Side-chain swaps in a nanobody against a Butyrivibrio immunity protein

The target is the self-protective colicin-like immunity protein from an unclassified Butyrivibrio.

Target sequence: MEKVLGLFKELLQFFKNYGDSRITPQYKSLQGAIEYLESDALEEDKVDCIEACYRSLYPPREGLSEFYVFNKDADRMNEINSELERIKGELGRAVAAVLDQ

Starting nanobody, numbered sequentially along the chain: QVQLQESGGGLVQSGGSLRLSCAASRNILSTFGMGWYRQAPGNQRELVASISVRGGTKYVDSVKGRFTISRDIAENTVYLQMNSLNPEDTAVYYCKGGNYGPLGYEDYWGKGTQVTVSS

The predicted pose of the binder on its target:
């Protein structure tokens, strides 16, 4: 639970730094999920929130599957997108761990 | 918008019982987690009992075994059965509903119902 919350916050900050209109739905979904996870909701409702938010990050089109940050400096571009891929990988594992319990 | 209306509060002697009701203005109990909170004068509002979307319950230790949260989804109503009341249970009791949805997190509060337990 705490690990997923932290990674949602990292991803939200990444979107604040590098996002654009392509991921506005994902940005809003993360904001709502972070607020809900910090609320007094019961843990099983928070688990359902995590699942719903994670699914919203990966819709059939667009979302995180298709999101890529362009930068004309190739080294900078690789740094930015490597950070995104780290967050995505850690988040997927953390979410899977929460949902398997 | 959703409106929550509490009822069932009042004055009761120590050792007595009350049943609080929280009526929702539309059918939200299949998608919202619900809870009862209370606030005594000079204190912060505290969680008393909650019920998840799936029907799981949680209670603060001071009310375990005495209070029971339940719901009737068809009637859009959440209940708090309060038994073996003591003066420390005196407070305004509030109903809260919360949901994570497409527009983000939303919550709604009732206006409260007074419970007073005399010694």
């Amino acid at each position: 639970m705490e690990k997923v919350l932290g990674l949602f916050k990292e991803l939200l900050q990444f979107f604040k730094n590098y996002g654009d209109s392509r991921i506005t739905p994902q940005y809003k979904s993360l904001q709502g999920a972070i607020e809900y996870l910090e609320s007094d909701a019961l843990e099983e409702d928070k688990v359902d929130c995590i699942e719903a938010c994670y699914r919203s990050l990966y819709p059939p089109r667009e979302g995180l599957s298709e999101f890529y940050v362009f930068n004309k400096d190739a080294d900078r571009m690789n740094e930015i997108n490597s950070e995104l891929e780290r967050i995505k990988g850690e988040l997927g594992r953390a979410v899977a761990a929460v949902l398997d319990q | 918008q959703v409106q929550l209306q509490e009822s069932g509060g009042g004055l009761v002697q120590s050792g007595g019982s009350l049943r609080l009701s929280c009526a929702a203005s539309r059918n939200i109990l299949s998608t919202f987690g619900m809870g009862w909170y209370r606030q005594a004068p000079g204190n912060q509002r505290e969680l008393v009992a909650s019920i998840s979307v799936r029907g799981g319950t949680k209670y603060v230790d001071s009310v375990k075994g005495r209070f029971t949260i339940s719901r009737d989804i068809a009637e859009n109503t959440v209940y708090l059965q309060m038994n073996s009341l003591n003066p420390e249970d005196t407070a305004v009791y509030y109903c809260k509903g919360g949901n994570y949805g497409p527009l983000g997190y939303e919550d709604y509060w009732g206006k409260g119902t007074q419970v007073t337990v005399s010694s």

Every structure and binding outcome here is a computed prediction, not a measurement.

Q: True or false: swapping S50H and R54A into the nanobody strengthens predicted binding.

A: False; predicted binding gets far weaker, and the mutant cannot be placed reliably on the target. Both swaps sit in CDR2, where S50 grazes target L42 and R54 forms a salt bridge with target D48. Alanine cannot make that bridge and histidine may crowd L42, so either could be responsible.

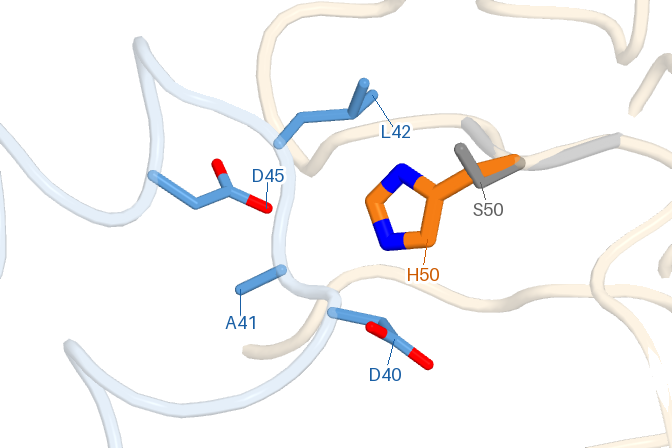
S50H overlaid on the earlier pose near target D40, L42 and D45, with the old side chain gray, the new one orange and target residues blue. Each close-up shows one of several predicted models, with close polar atoms joined by dashes; the discussion ignores those that don't recur across predictions.

Q: Give me a call on T57Q, N99L and Y100M: keep, cut, or indifferent?

A: Cut; modelled binding worsens greatly, with no dependable pose. Binder T57 and N99 hardly reach the target, but Y100 in CDR3 lies against target G32, A33, Y36, C49, A52 and C53 and hydrogen-bonds to S29. Methionine lacks both ring and hydroxyl, a plausible source of the loss.

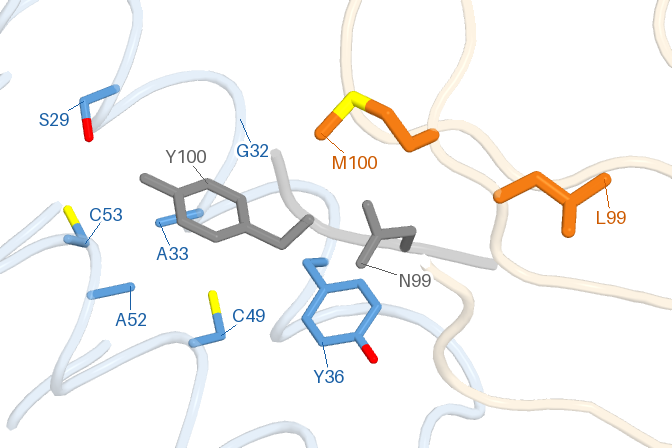
Y100M and N99L overlaid on the earlier pose near target S29, Y36 and C49.

Q: Do S50D and G104S push the predicted affinity up or down?

A: Far down, and no convincing complex emerges. Aspartate at 50 brings a negative charge beside the target's hydrophobic L42, in an already acidic stretch. Serine at 104 adds a side chain where CDR3 skims target G32. Either may fit poorly.

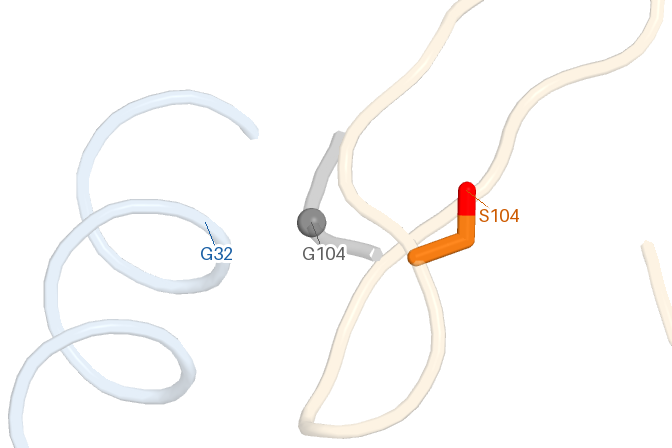
G104S beside target G32.

Q: Is the target predicted to be bound less tightly after G56R and N99R?

A: No, more tightly. Binder G56 offers target E44 a backbone hydrogen bond, whereas R56 rests against it and forms a salt bridge. Binder R54 now leans on E44 too, while R99, like the asparagine, just brushes target Y36. Charge pairing is the likeliest explanation, though the swaps come together. This mutant becomes the incumbent, the design that later swaps build on.

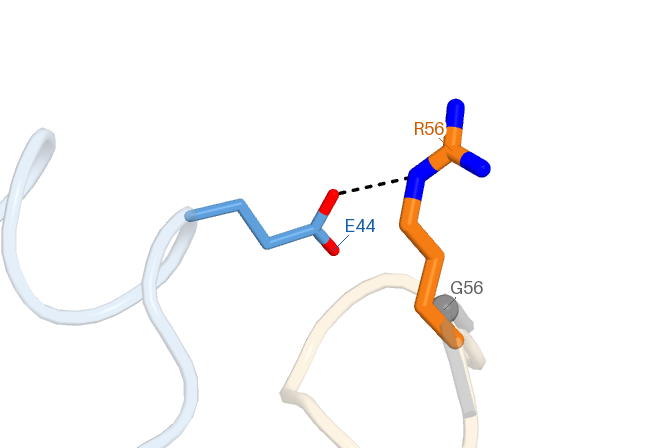
G56R beside target E44.

Q: What would you expect G104S and Y105F to do to binding strength, if anything?

A: Probably weaken it greatly; the pose becomes uncertain. Binder Y105 in CDR3 lies along target G32, E35 and Y36, and phenylalanine removes only its hydroxyl. G104S has now appeared in two heavy losses, which casts suspicion on it without isolating it.

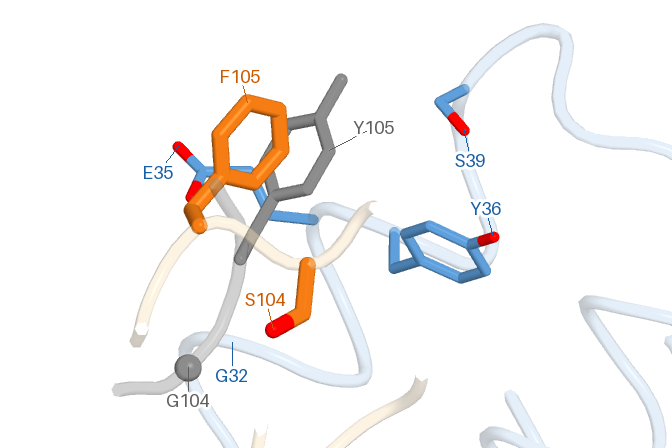
Y105F and G104S near target G32, E35 and Y36.

Q: True or false: G98S with D107Q strengthens predicted binding.

A: True, predicted binding improves, and both CDR3 swaps join the incumbent. The contacts do not explain why: position 98 only grazes target Y36 either way, and 107 has no lasting partner. Shedding a negative charge may help against this acidic surface.

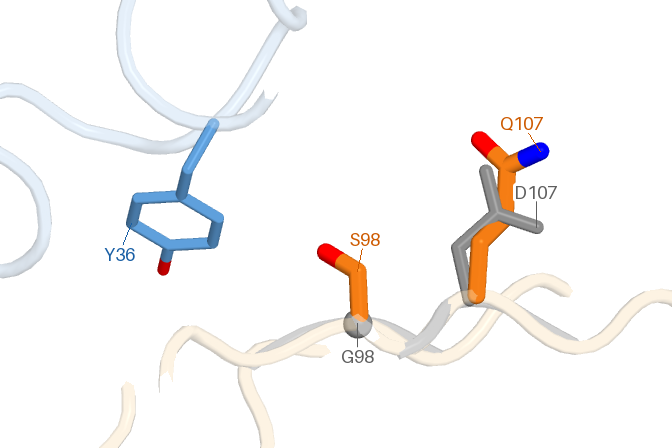
G98S and D107Q with target Y36.

Q: Keep, cut, or indifferent: Y100S with Y105T?

A: Cut; computed binding is far worse, with no trustworthy pose. Both CDR3 tyrosines cover the target helix around G32 and Y36. Serine and threonine retain hydroxyls but are probably too small to replace that packing.

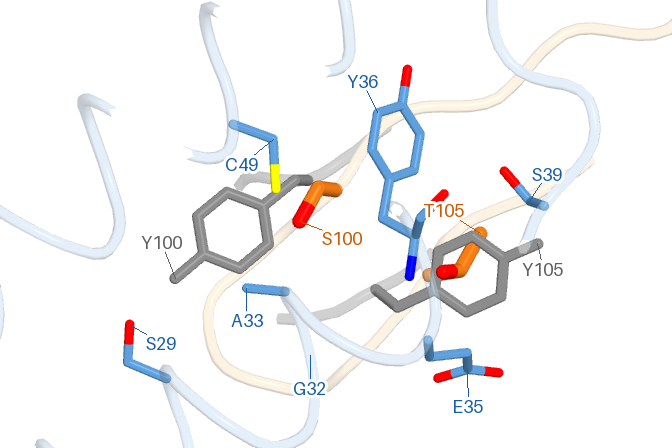
Y100S and Y105T near target S29, G32, Y36 and C49.

Q: In your opinion, do K58E, R99P and Y100V move the modelled affinity up or down?

A: Down, by a lot. Binder E58 still touches target L42, and P99 still brushes target Y36. Valine at 100, however, loses the hydrogen bonds to target S29 and shifts toward D45 and D48. Binder P102 takes over part of the vacated patch, while Y105 leaves target G32. The loop seems to rearrange without making up for the ring.

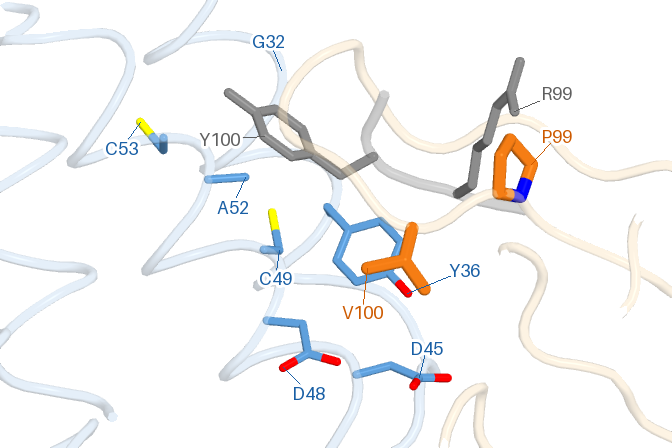
Y100V and R99P near target Y36, D45, D48 and C49.

Q: Should we expect the target to be held less tightly after R99Y and Y100F?

A: Yes, less tightly in the prediction. Phenylalanine preserves the tyrosine's packing but loses its hydrogen bonds to the backbone and side chain of target S29. That suggests the hydroxyl matters, although R99Y, still marginal against target Y36, also removes a positive charge.

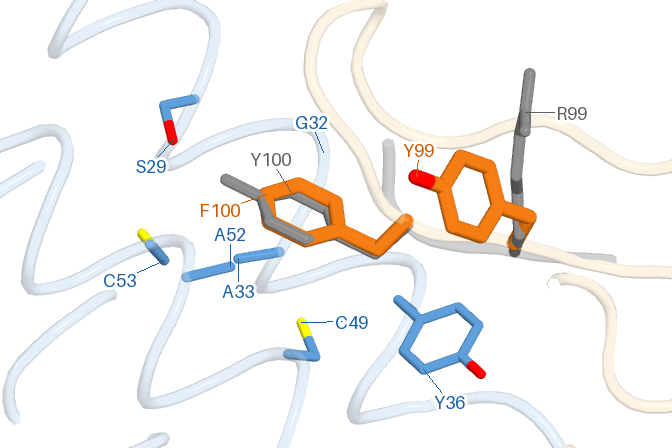
Y100F and R99Y near target S29, Y36 and C53.

Q: What are R99Y and G104Y expected to do to the strength of binding?

A: Probably weaken it sharply. The contacts say little: binder 99 still grazes target Y36, and 104 loses only a faint touch on target G32. The loop may need glycine's flexibility, or the arginine's charge may be missed.

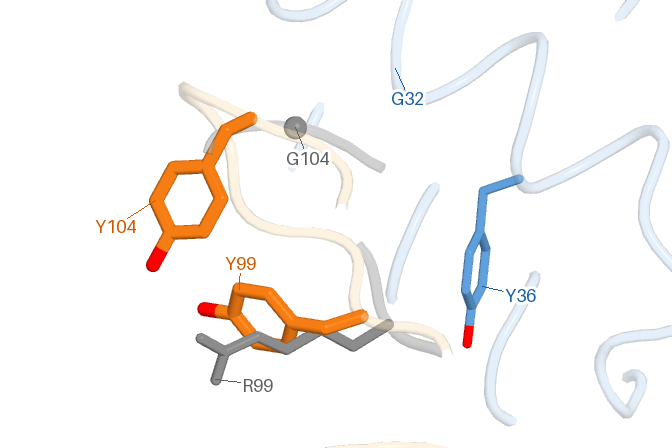
R99Y and G104Y with target G32 and Y36.

Q: True or false: S50V, G55K and R56Y strengthen modelled binding.

A: False; modelled binding gets weaker. Y56 still lies against target E44 but cannot form the salt bridge, and K55 finds no steady partner. Binder V53 lets go of target D45, and R54 stops packing against E44. V50 keeps target L42 and framework L47 gains target D40, apparently too little to offset the loosened CDR2.

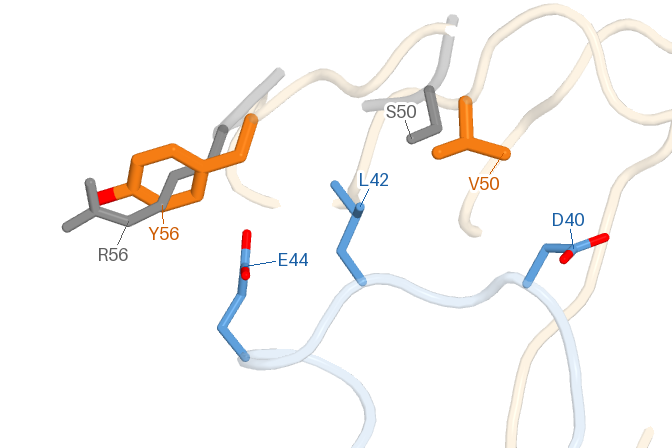
R56Y and S50V near target D40, L42 and E44.

Q: What is your call on S50M, P102D and Y105L: keep, cut, or indifferent?

A: Keep; predicted binding improves, making this the incumbent. The longer M50 spans target D40 and L42, L105 covers the same helix residues as the tyrosine, and D102 makes no stable contact. Elsewhere, binder L47 meets target D40, R54 adds a salt bridge to target E44, and Q107 hydrogen-bonds to target E35. These gains seem to outweigh Y100 losing its bond to the side chain of target S29.

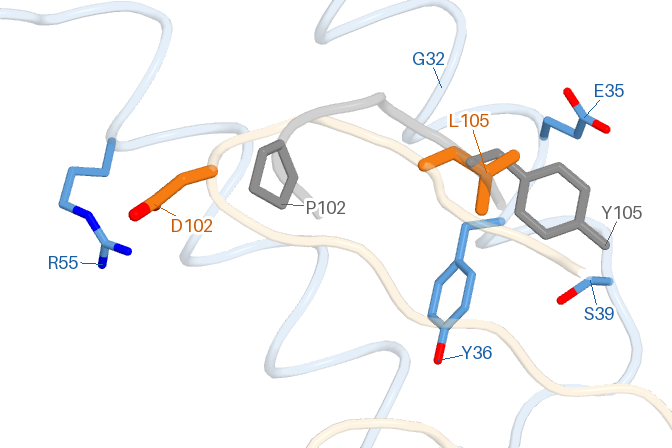
Y105L and P102D near target G32, E35, Y36 and R55.

Q: Do R54G and L105S send the computed affinity up or down?

A: Steeply down. Glycine at 54 trades salt bridges with target E44 and D48 for a backbone hydrogen bond to E44, and S105 scarcely reaches the helix that leucine covers. Binder Q107 also loses target E35. Y100 regains its bond to the target S29 side chain, but the lost charge and packing probably count for more.

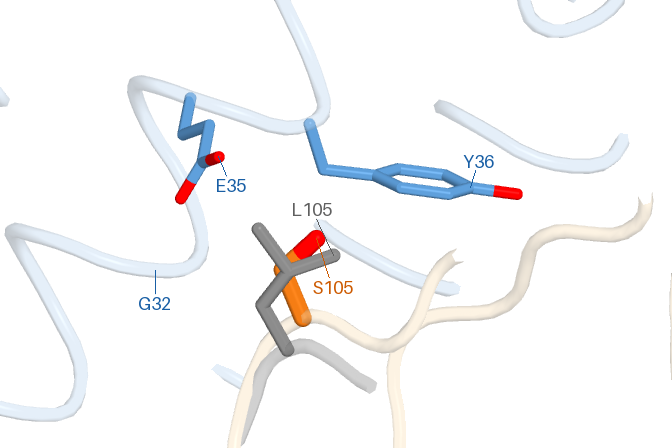
L105S near target G32, E35 and Y36.

Q: Will the modelled grip on the target be looser after G33N and L105F?

A: Yes, much looser. N33 in CDR1 gains hydrogen bonds to target Y36 and D45, and F105 keeps leucine's partners. Yet binder M50 and S52 both come off target L42, and framework Y37 stops packing against target D40. The added bulk may tilt the nanobody away from that target loop.

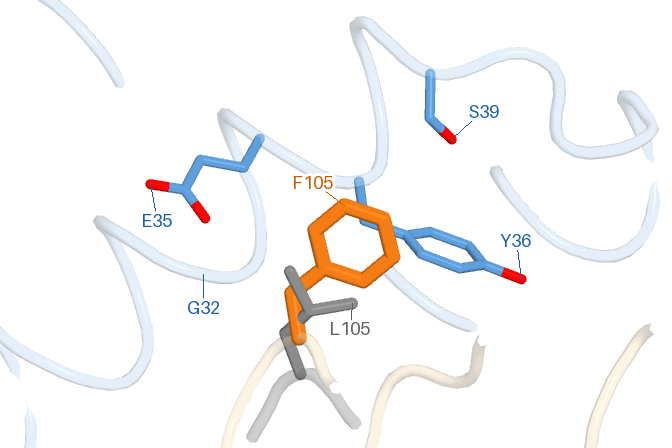
L105F near target G32, E35 and Y36.

Q: What would you predict R54S and Y100E do to binding?

A: Probably weaken it severely, leaving no credible pose. Serine cannot form arginine's bridges to target E44 and D48, and glutamate brings a charge to the largely nonpolar patch around target A33, C49 and A52. Both look like poor matches.

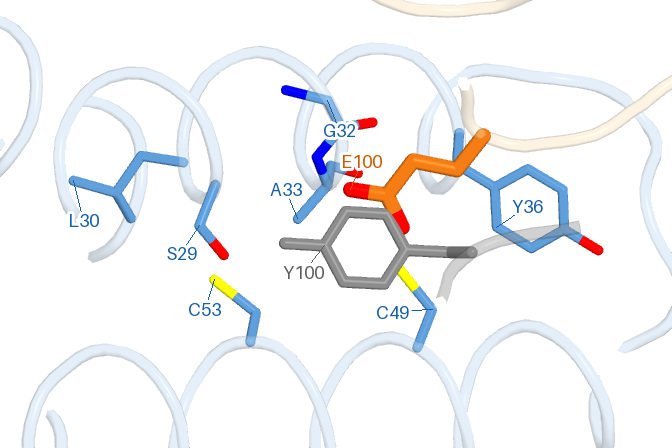
Y100E near target S29, A33, Y36 and C49.

Q: True or false: I51M with Q107R strengthens computed binding.

A: False; computed binding is essentially unchanged, and the incumbent stays. Binder 51 in CDR2 only skims target L42 either way. At 107, the hydrogen bond to target E35 becomes a salt bridge, perhaps just exchanging one adequate polar contact for another.

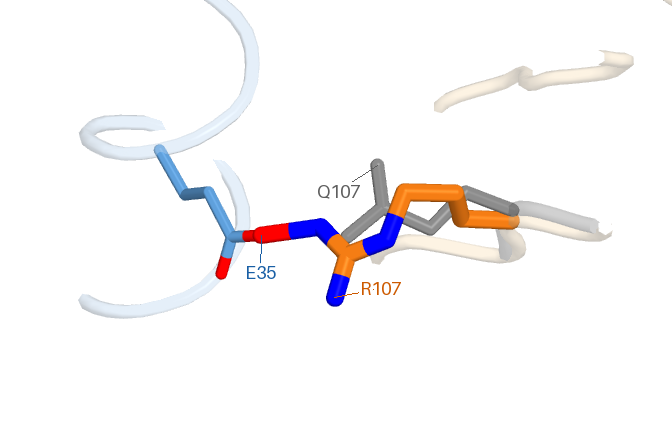
Q107R beside target E35.

Q: Keep, cut, or indifferent: S98A with L105I?

A: Cut; predicted binding worsens. A98 settles against target Y36, and I105 exchanges target E35 for C49, while CDR1 gains contacts of its own. But binder R54 loses its bridge to target E44, and Y100 loses target G32 and the S29 backbone bond. The new packing may displace more useful interactions.

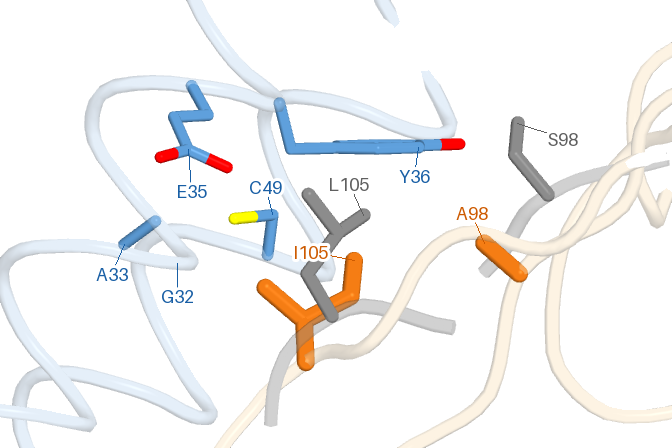
L105I and S98A near target G32, E35, Y36 and C49.

Q: Do R54Y, R99N and Y100F push the expected affinity up or down?

A: Far down, with no reliable placement. The mutant gives up two positive charges, including the one paired with target E44 and D48, plus the hydroxyl that reaches target S29. The share of each cannot be separated.

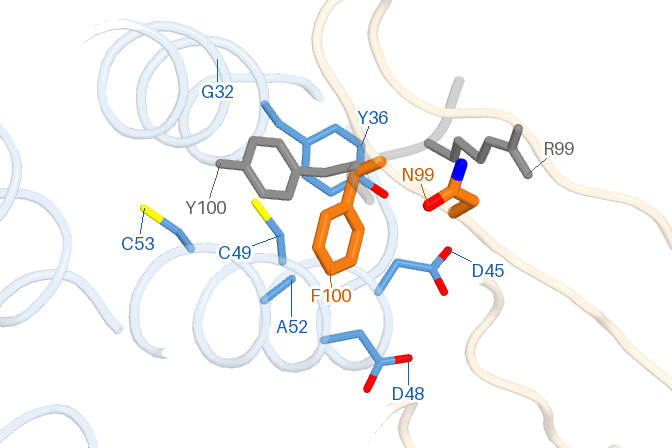
Y100F and R99N near target Y36, D48 and C49.

Q: Is the target predicted to be bound less tightly after R54N and Y100S?

A: Yes, far less tightly. N54 hydrogen-bonds to target E44 but makes no salt bridges, S100 retains only target Y36 and C49, and binder Q107 loses target E35. Small polar side chains seem unable to stand in for the charge and the ring.

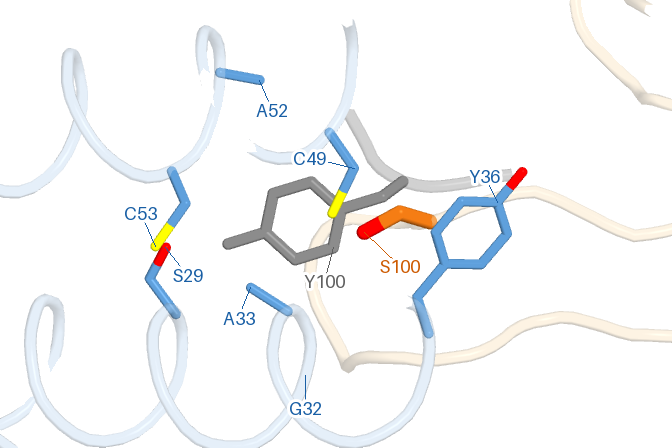
Y100S near target S29, Y36 and C49.

The best design overall carries S50M, G56R, G98S, N99R, P102D, Y105L and D107Q. It is predicted to bind far better than the start, with a confidently modelled interface.

Final sequence: QVQLQESGGGLVQSGGSLRLSCAASRNILSTFGMGWYRQAPGNQRELVAMISVRGRTKYVDSVKGRFTISRDIAENTVYLQMNSLNPEDTAVYYCKGSRYGDLGLEQYWGKGTQVTVSS

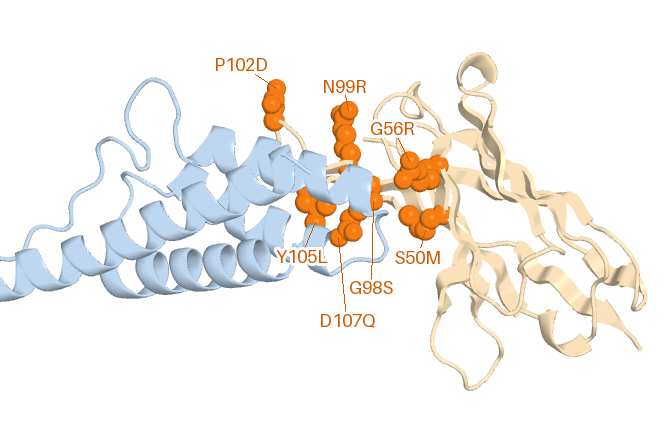
The final complex, with the target pale blue, the binder pale orange and side chains changed from the start as orange spheres.

The predictions favor a binder that pairs charge with the target's acidic helix and covers the nonpolar patch nearby. In CDR2, that means arginines at 54 and 56 facing target E44, with R54 also reaching D48, supported by binder S52 on E44 and V53 on D45. Binder M50 and K58, with framework Y37 and L47, hold the target's D40 to L42 loop. In CDR3, the predictions favor tyrosine at 100, its ring between the target's helices and its hydroxyl at S29. Leucine or tyrosine at 105 covers target G32, E35 and Y36, and glutamine or arginine at 107 meets E35.

Because every mutant combines swaps, these preferences remain inferences. The predictions argue against replacing binder Y100, R54 or G104, shrinking 105 to a small polar residue, placing aspartate or histidine at 50, and adding new contacts at the expense of the hold on target L42, E44 and the S29 backbone.